Client: The target is a SKP1-like protein from the olive family, Oleaceae. Where does the binder sit on it?

Consultant: The three-helix, 91-residue minibinder lies against the helices and loops of the target's C-terminal half. Every structure and binding change here is computed, with nothing measured at the bench.

Client: The target sequence is MSSSEERKLILKSSDNEEFVVKESSAVQCLTIKNLVEDRCVSDPIPLVNVDSKILALVIEFMEKHADTTLSNSEKKEFDVEFVKKPFDDLLELILAANYLDFRELMDVLCNTCAKQMENWSVEEVREKFNIQNDYTVEEEKAVRAENPWAFE

The starting binder is SLFSFFGEDEEEREEREEKLRAVIAVLKALLLALGKRYAKEILEKIKELREIEDVTEEDVQRAFEFFWRIIFRVREDLEAGLIPEEEEEEQ

Structure prediction before any mutation:
Amino acid sequence: MSSSEERKLILKSSDNEEFVVKESSAVQCLTIKNLVEDRCVSDPIPLVNVDSKILALVIEFMEKHADTTLSNSEKKEFDVEFVKKPFDDLLELILAANYLDFRELMDVLCNTCAKQMENWSVEEVREKFNIQNDYTVEEEKAVRAENPWAFE
Amino acid sequence: SLFSFFGEDEEEREEREEKLRAVIAVLKALLLALGKRYAKEILEKIKELREIEDVTEEDVQRAFEFFWRIIFRVREDLEAGLIPEEEEEEQ
């Protein structure tokens, strides 16, 4: 049993909390992989767009998916439970996964969101994504009238 | 309908079609929410997505990428509208 001990990285959240992670886990994020290849390891890697709450969740996911002792079935069970979160948290995780270029996390999150979004009304979309309605009543009527196929 | 394909293929096809339909539904809502700056781009994407007959995993992935790109851009534009002078303004 040779040790799987390996180099550790320090990730620093936007609110300045530091997290120690295995390099092998963190390089699942292409953004981190590129930073590691270009940087000295003595400095924390600042993640200016990810707060500590969301970063902790991202790290939980990356450590689980880097764990070579887990079967694919066990990882799938983890994913199912992992995505049972309020949609606001899922959205923040999607933003973080995109920022980090963490493809596996993005794929899992997008699949979950697709199932939820297919049943949303226009009003629900605006609320969930914090989108302001900048149409007047007349403008909205015009768009609907000009593109009836889009609203069937 | 997809009932002409039974077995394993049918479930995978239905899943891909559900995902694409979800993206289209959200893009339609974005069209109403964001028509001023993004309407042409969104309408063109909706037309493109509706014409796909044999939905592949790549089609679904590209549709999600377009959707998230719009969302990220919308959030950036909203923040810029709130603090327009913060950029490189002082000269």
């Amino acid at each position: 049993m040779s040790s799987s001990e390996e180099r550790k990285l320090i990730l620093k959240s936007s609110d300045n909390e530091e997290f120690v992670v295995k390099e092998s886990s963190a390089v699942q994020c292409l953004t981190i992989k590129n930073l590691v290849e270009d940087r000295c390891v003595s400095d924390p890697i600042p993640l200016v767009n990810v707060d500590s709450k969301i970063l902790a969740l991202v790290i939980e996911f990356m450590e689980k998916h880097a764990d070579t002792t887990l079967s694919n079935s066990e990882k799938k069970e983890f994913d199912v439970e992992f995505v049972k979160k309020p949609f606001d948290d899922l959205l923040e995780l999607i933003l973080a996964a995109n920022y980090l270029d963490f493809r596996e996390l993005m794929d899992v999150l997008c699949n979950t969101c697709a199932k939820q979004m297919e049943n949303w009304s226009v009003e629900e979309v605006r609320e969930k994504f914090n989108i302001q309605n900048d149409y007047t009543v007349e403008e909205e009527k015009a768009v609907r009238a000009e593109n009836p196929w889009a609203f069937e | 309908s997809l009932f002409s394909f039974f077995g394993e293929d049918e479930e995978e096809r239905e899943e891909r079609e559900e995902k694409l339909r979800a993206v289209i539904a959200v893009l339609k809502a974005l069209l109403l929410a964001l028509g001023k700056r993004y309407a042409k781009e969104i309408l063109e994407k909706i037309k493109e997505l509706r014409e796909i007959e044999d939905v592949t995993e790549e089609d679904v992935q590209r549709a999600f990428e377009f959707f998230w790109r719009i969302i990220f851009r919308v959030r950036e534009d909203l923040e810029a509208g709130l603090i327009p002078e913060e950029e490189e303004e002082e000269q």

Should I prioritize V26L, in the binder's first helix?

Consultant: No particular reason; predicted binding is unchanged. Valine rests on target Met117. Leucine also reaches Ala114, but the extra nonpolar contact brings no advantage, so the starting design remains the incumbent.

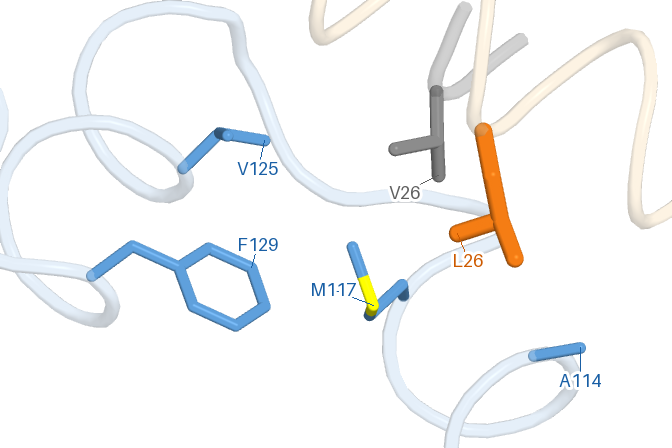
V26L near target Ala114 and Met117, with the old side chain gray, the new one orange and target residues blue. Throughout, dashed lines are the polar contacts of just the one model drawn; the text goes by what most predictions agree on, which may be fewer bonds.

Client: Does A33W give the target a stronger partner?

Consultant: No, a weaker one is predicted. Ala33, in the first helix, sits against target Arg126. With tryptophan the complex cannot be modelled reliably, which suggests too little room for its rings. Alanine stays.

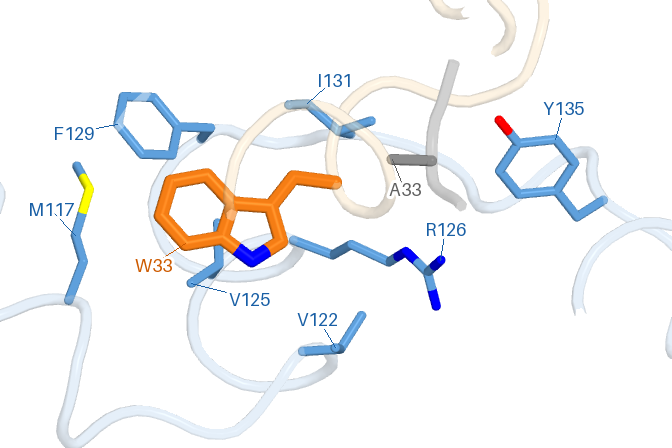
A33W among target Val122, Val125 and Arg126.

Client: Which way does E18R move binding?

Consultant: Neither way, as modelled. Neither residue holds a lasting target contact from this first-helix position, which may be why reversing the charge matters little.

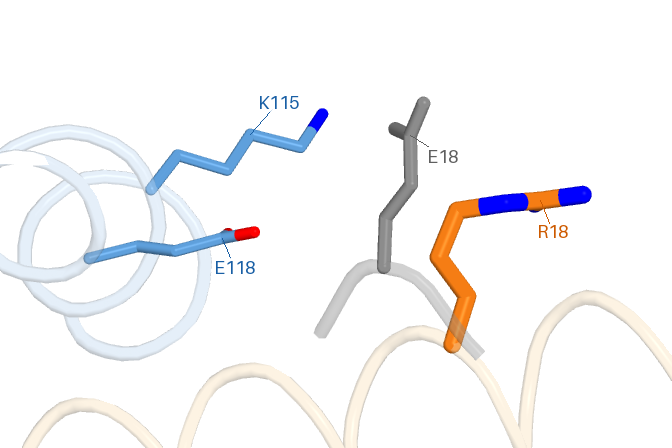
E18R with target Lys115 and Glu118.

Client: Should I prioritize A33M with F72Y?

Consultant: No, deprioritize the pair; predicted binding falls. Ala33 meets target Arg126 and third-helix Phe72 meets Leu95, but the variant has no dependable placement. Crowding at 33 would fit the tryptophan result, though tyrosine's hydroxyl could also suit a nonpolar patch poorly.

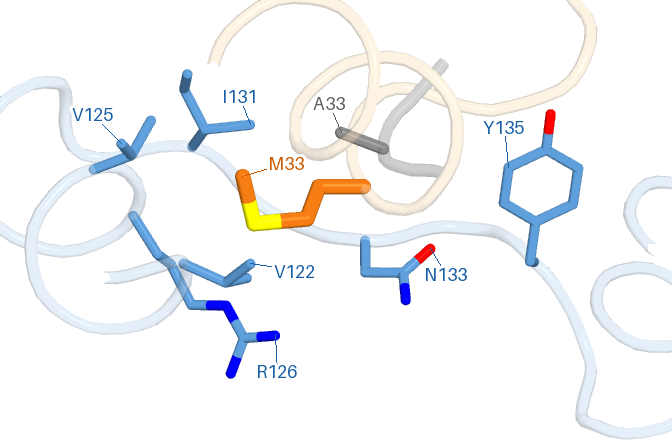
A33M beside target Val122, Val125 and Arg126.

Client: Does W68M make a stronger partner?

Consultant: Yes, a far stronger one in the prediction, and it becomes the incumbent. In the third helix, tryptophan lies against target Leu91, Ile94 and Cys110; methionine touches Ile94, Asn98 and Met106. Binder Val26, Leu30 and Phe64 gain contacts with target Ala114, Met117 and Asp107 respectively, while binder Leu34 leaves Ile131. A slimmer, flexible side chain probably lets the helices settle better.

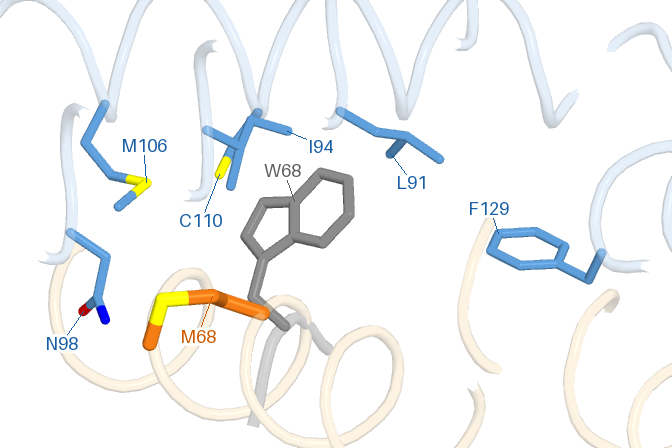
W68M amid target Leu91, Ile94, Asn98, Met106 and Cys110.

Client: What direction does binding take with K36E?

Consultant: Sharply downward, by prediction. In the incumbent, second-helix Lys36 hydrogen-bonds with target Asp134, lies along Tyr135 and forms a salt bridge with Glu139. Glutamate leaves no trustworthy model of the complex, plausibly because that acidic patch repels it. Lysine stays.

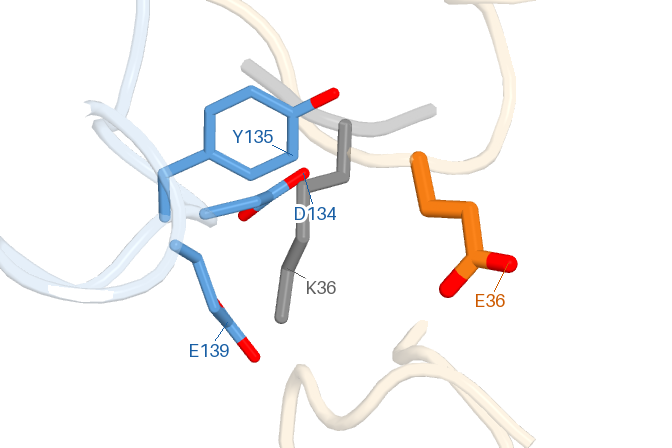
K36E with target Asp134, Tyr135 and Glu139.

Client: Is K28Q with E86K worth prioritizing?

Consultant: Yes; predicted binding rises, making this the incumbent. First-helix residue 28 touches target Ala150 either way. In the binder's tail, Glu86 has no stable contact, whereas lysine lies against target Arg126, Asn130, Ile131 and Gln132, with a backbone-to-backbone hydrogen bond to Asn130. Binder Phe67 also gains target Ala114. Securing the tail is a plausible cause, but this step cannot separate the mutations.

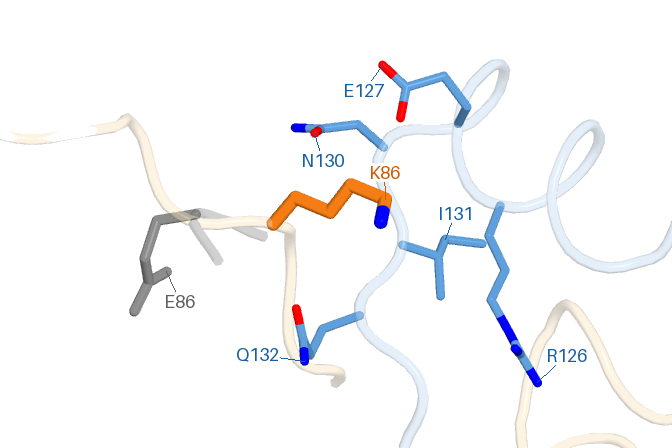
E86K alongside target Arg126, Asn130, Ile131 and Gln132.

Client: Does the target get a stronger partner from A39G?

Consultant: No, a weaker one is expected, so alanine stays. Both residues merely graze target Tyr135, so contacts don't explain it. Glycine's flexibility may destabilize the binder's second helix.

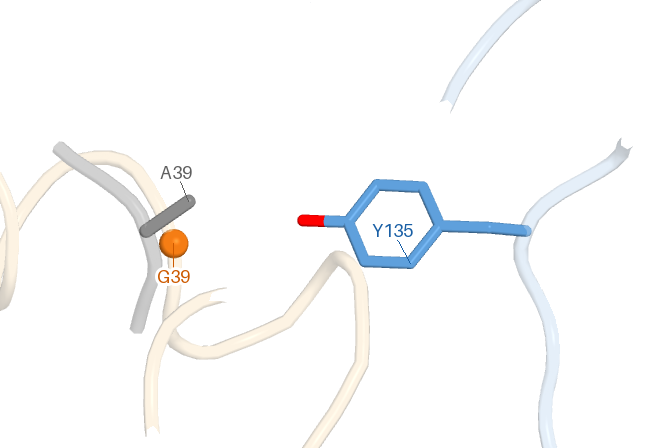
A39G near target Tyr135.

Client: Which way does binding go with A22L and L78F?

Consultant: Downward, as computed, so neither is kept. First-helix Ala22 brushes target Ala114 and Glu118; leucine presses on both and on Lys115. In the third helix, residue 78 trades target Ile131 for Asn130. Binder Arg21 gains a salt bridge to Glu118, but binder Leu32 loses Tyr135, and Lys36 and Pro84 lose hydrogen bonds to the backbones of Asp134 and Gln132. The added bulk may disturb the hold on that target loop, though either mutation could be responsible.

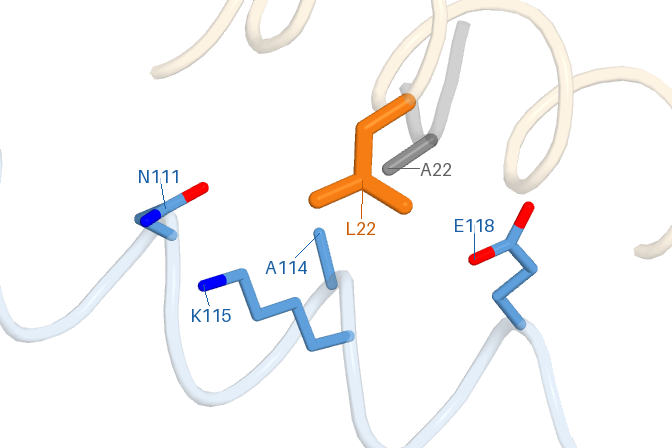
A22L facing target Ala114, Lys115 and Glu118.

Client: Should I prioritize F3Y with A29T, both in the first helix?

Consultant: Yes; modelled binding rises, and the pair joins the incumbent. Residue 3 has no persistent target contact in either form. Ala29 only skims target Trp120 and Val122, while threonine sits firmly against Val122. Its branched side chain may fill a small gap, although a contribution from Tyr3 cannot be excluded.

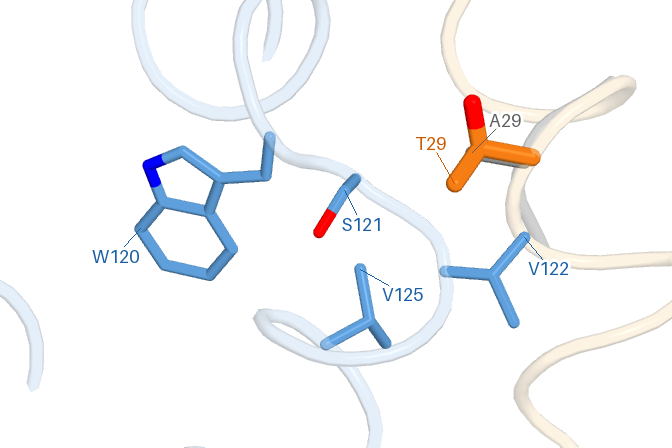
A29T next to target Trp120 and Val122.

Client: Does K86Q yield a stronger partner?

Consultant: No, an equivalent one is predicted, and lysine stays. Glutamine keeps the backbone bond to target Asn130 and the contact with Ile131, exchanges Arg126 for Gln132, and hydrogen-bonds to the Ile131 backbone. Binder Glu85 loses its bond to Asn130, while binder Arg75 gains Leu91. Positive charge at 86 therefore looks dispensable.

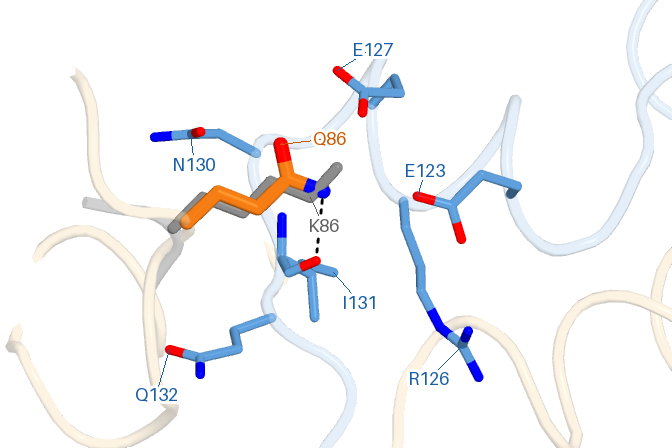
K86Q with target Arg126, Asn130, Ile131 and Gln132.

Client: In which direction does A39S shift binding?

Consultant: No shift is predicted, so the incumbent stands. Serine, like alanine, scarcely reaches target Tyr135. Both have the beta carbon that glycine lacks, consistent with this position mainly supporting the binder's helix.

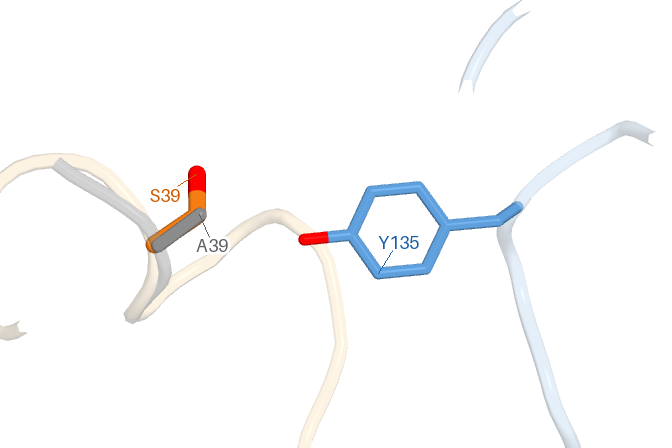
A39S beside target Tyr135.

Client: Should R50K with F72M be a priority?

Consultant: Not particularly; computed binding holds level, and neither is adopted. Second-helix Arg50 rests on target Trp149, hydrogen-bonds to its backbone and forms a salt bridge with Glu152; lysine retains only the hydrogen bond. Phe72 covers target Leu91, Ile94 and Leu95, methionine just Leu95. Binder Lys19 also loses its salt bridge to Asp107. Those contacts seem expendable when the replacements remain basic and nonpolar respectively.

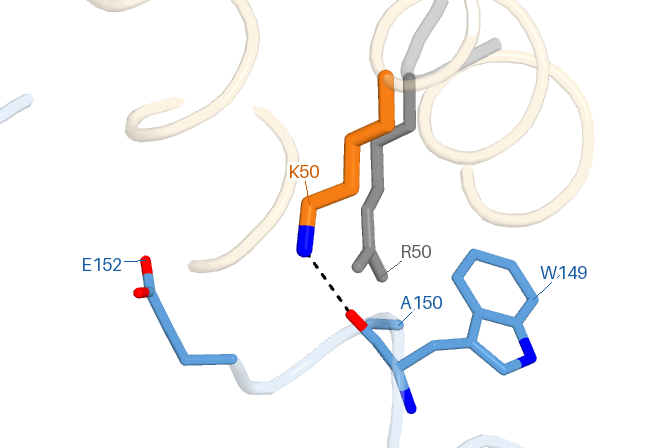
R50K near target Trp149 and Glu152.

Client: Does K47R with R75M offer a stronger partner?

Consultant: No, a comparable one in the model, leaving the incumbent in place. In the second helix, arginine leans on target Trp149, which Lys47 hardly reaches. In the third, methionine swaps Arg75's salt bridge with target Glu92 for contact with Phe129. Binder Glu85 loses its bond to Asn130. Gains and losses may cancel.

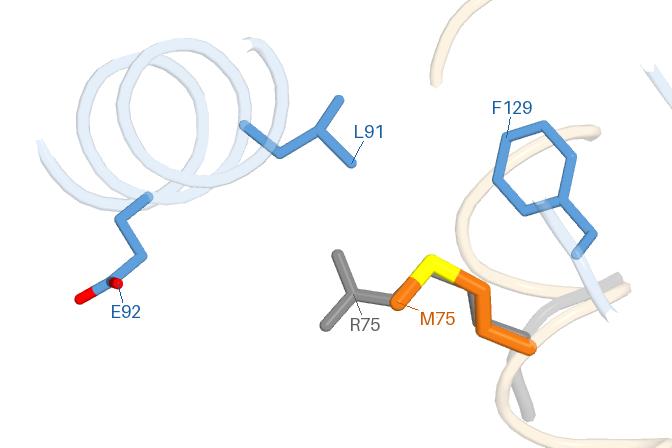
R75M with target Glu92 and Phe129.

Client: Where does binding head with A22V and P84I?

Consultant: Neither up nor down, by prediction, so neither is carried forward. Valine adds target Lys115 and Glu118 to alanine's contact with Ala114. In the tail, isoleucine keeps proline's contact and backbone hydrogen bond with target Gln132, a bond that needs no particular side chain. Binder Glu85 again lets go of Asn130.

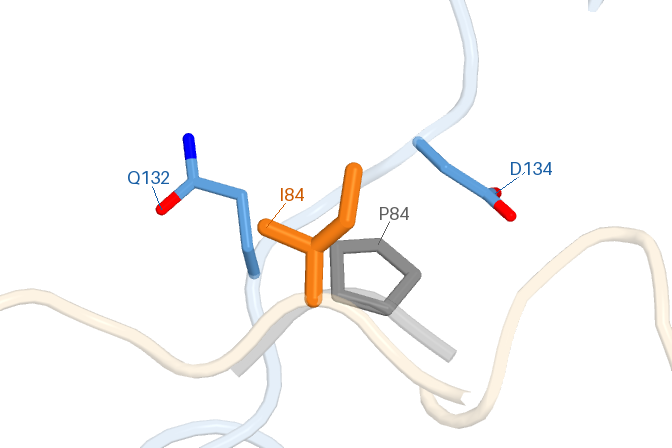
P84I beside target Gln132 and Asp134.

Client: Which design is best overall?

Consultant: The one carrying F3Y, K28Q, A29T, W68M and E86K. It is predicted to bind far better than the start, with a confidently modelled interface.

Its sequence is SLYSFFGEDEEEREEREEKLRAVIAVLQTLLLALGKRYAKEILEKIKELREIEDVTEEDVQRAFEFFMRIIFRVREDLEAGLIPEKEEEEQ

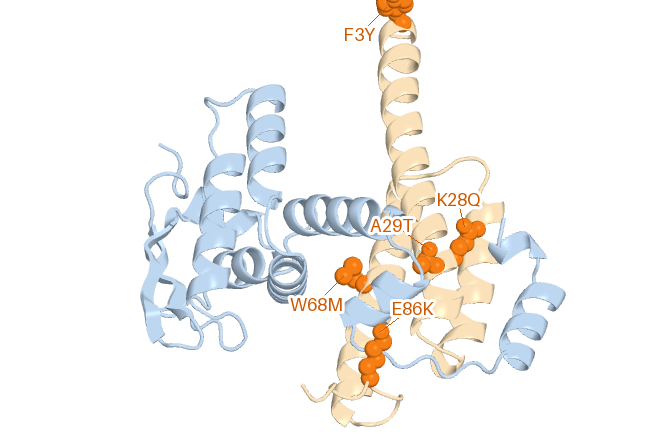
The final complex, with the target pale blue, the binder pale orange and side chains that differ from the start as orange spheres.

Client: What does this target want from a binder?

Consultant: The predictions favor a nonpolar third-helix face, with binder Phe64, Phe67, Met68, Ile71 and Phe72 covering the target surface around Leu91, Ile94, Cys110 and Met117. Flexible methionine over tryptophan at 68 is the clearest single gain. In the first helix, they favor small residues at 29 and 33 against target Val122, with binder Leu31 and Leu32 on Phe151.

Around that core, they favor lysine at binder 36 for target Asp134 and Glu139, a basic residue at 50 by Trp149, and a tail whose backbone pairs with Asn130 and Gln132, with lysine or glutamine at 86. They disfavor bulk at 33, negative charge at 36, glycine at 39, and Leu22 combined with Phe78. Extra contact alone, as with leucine at 26, brings no predicted benefit.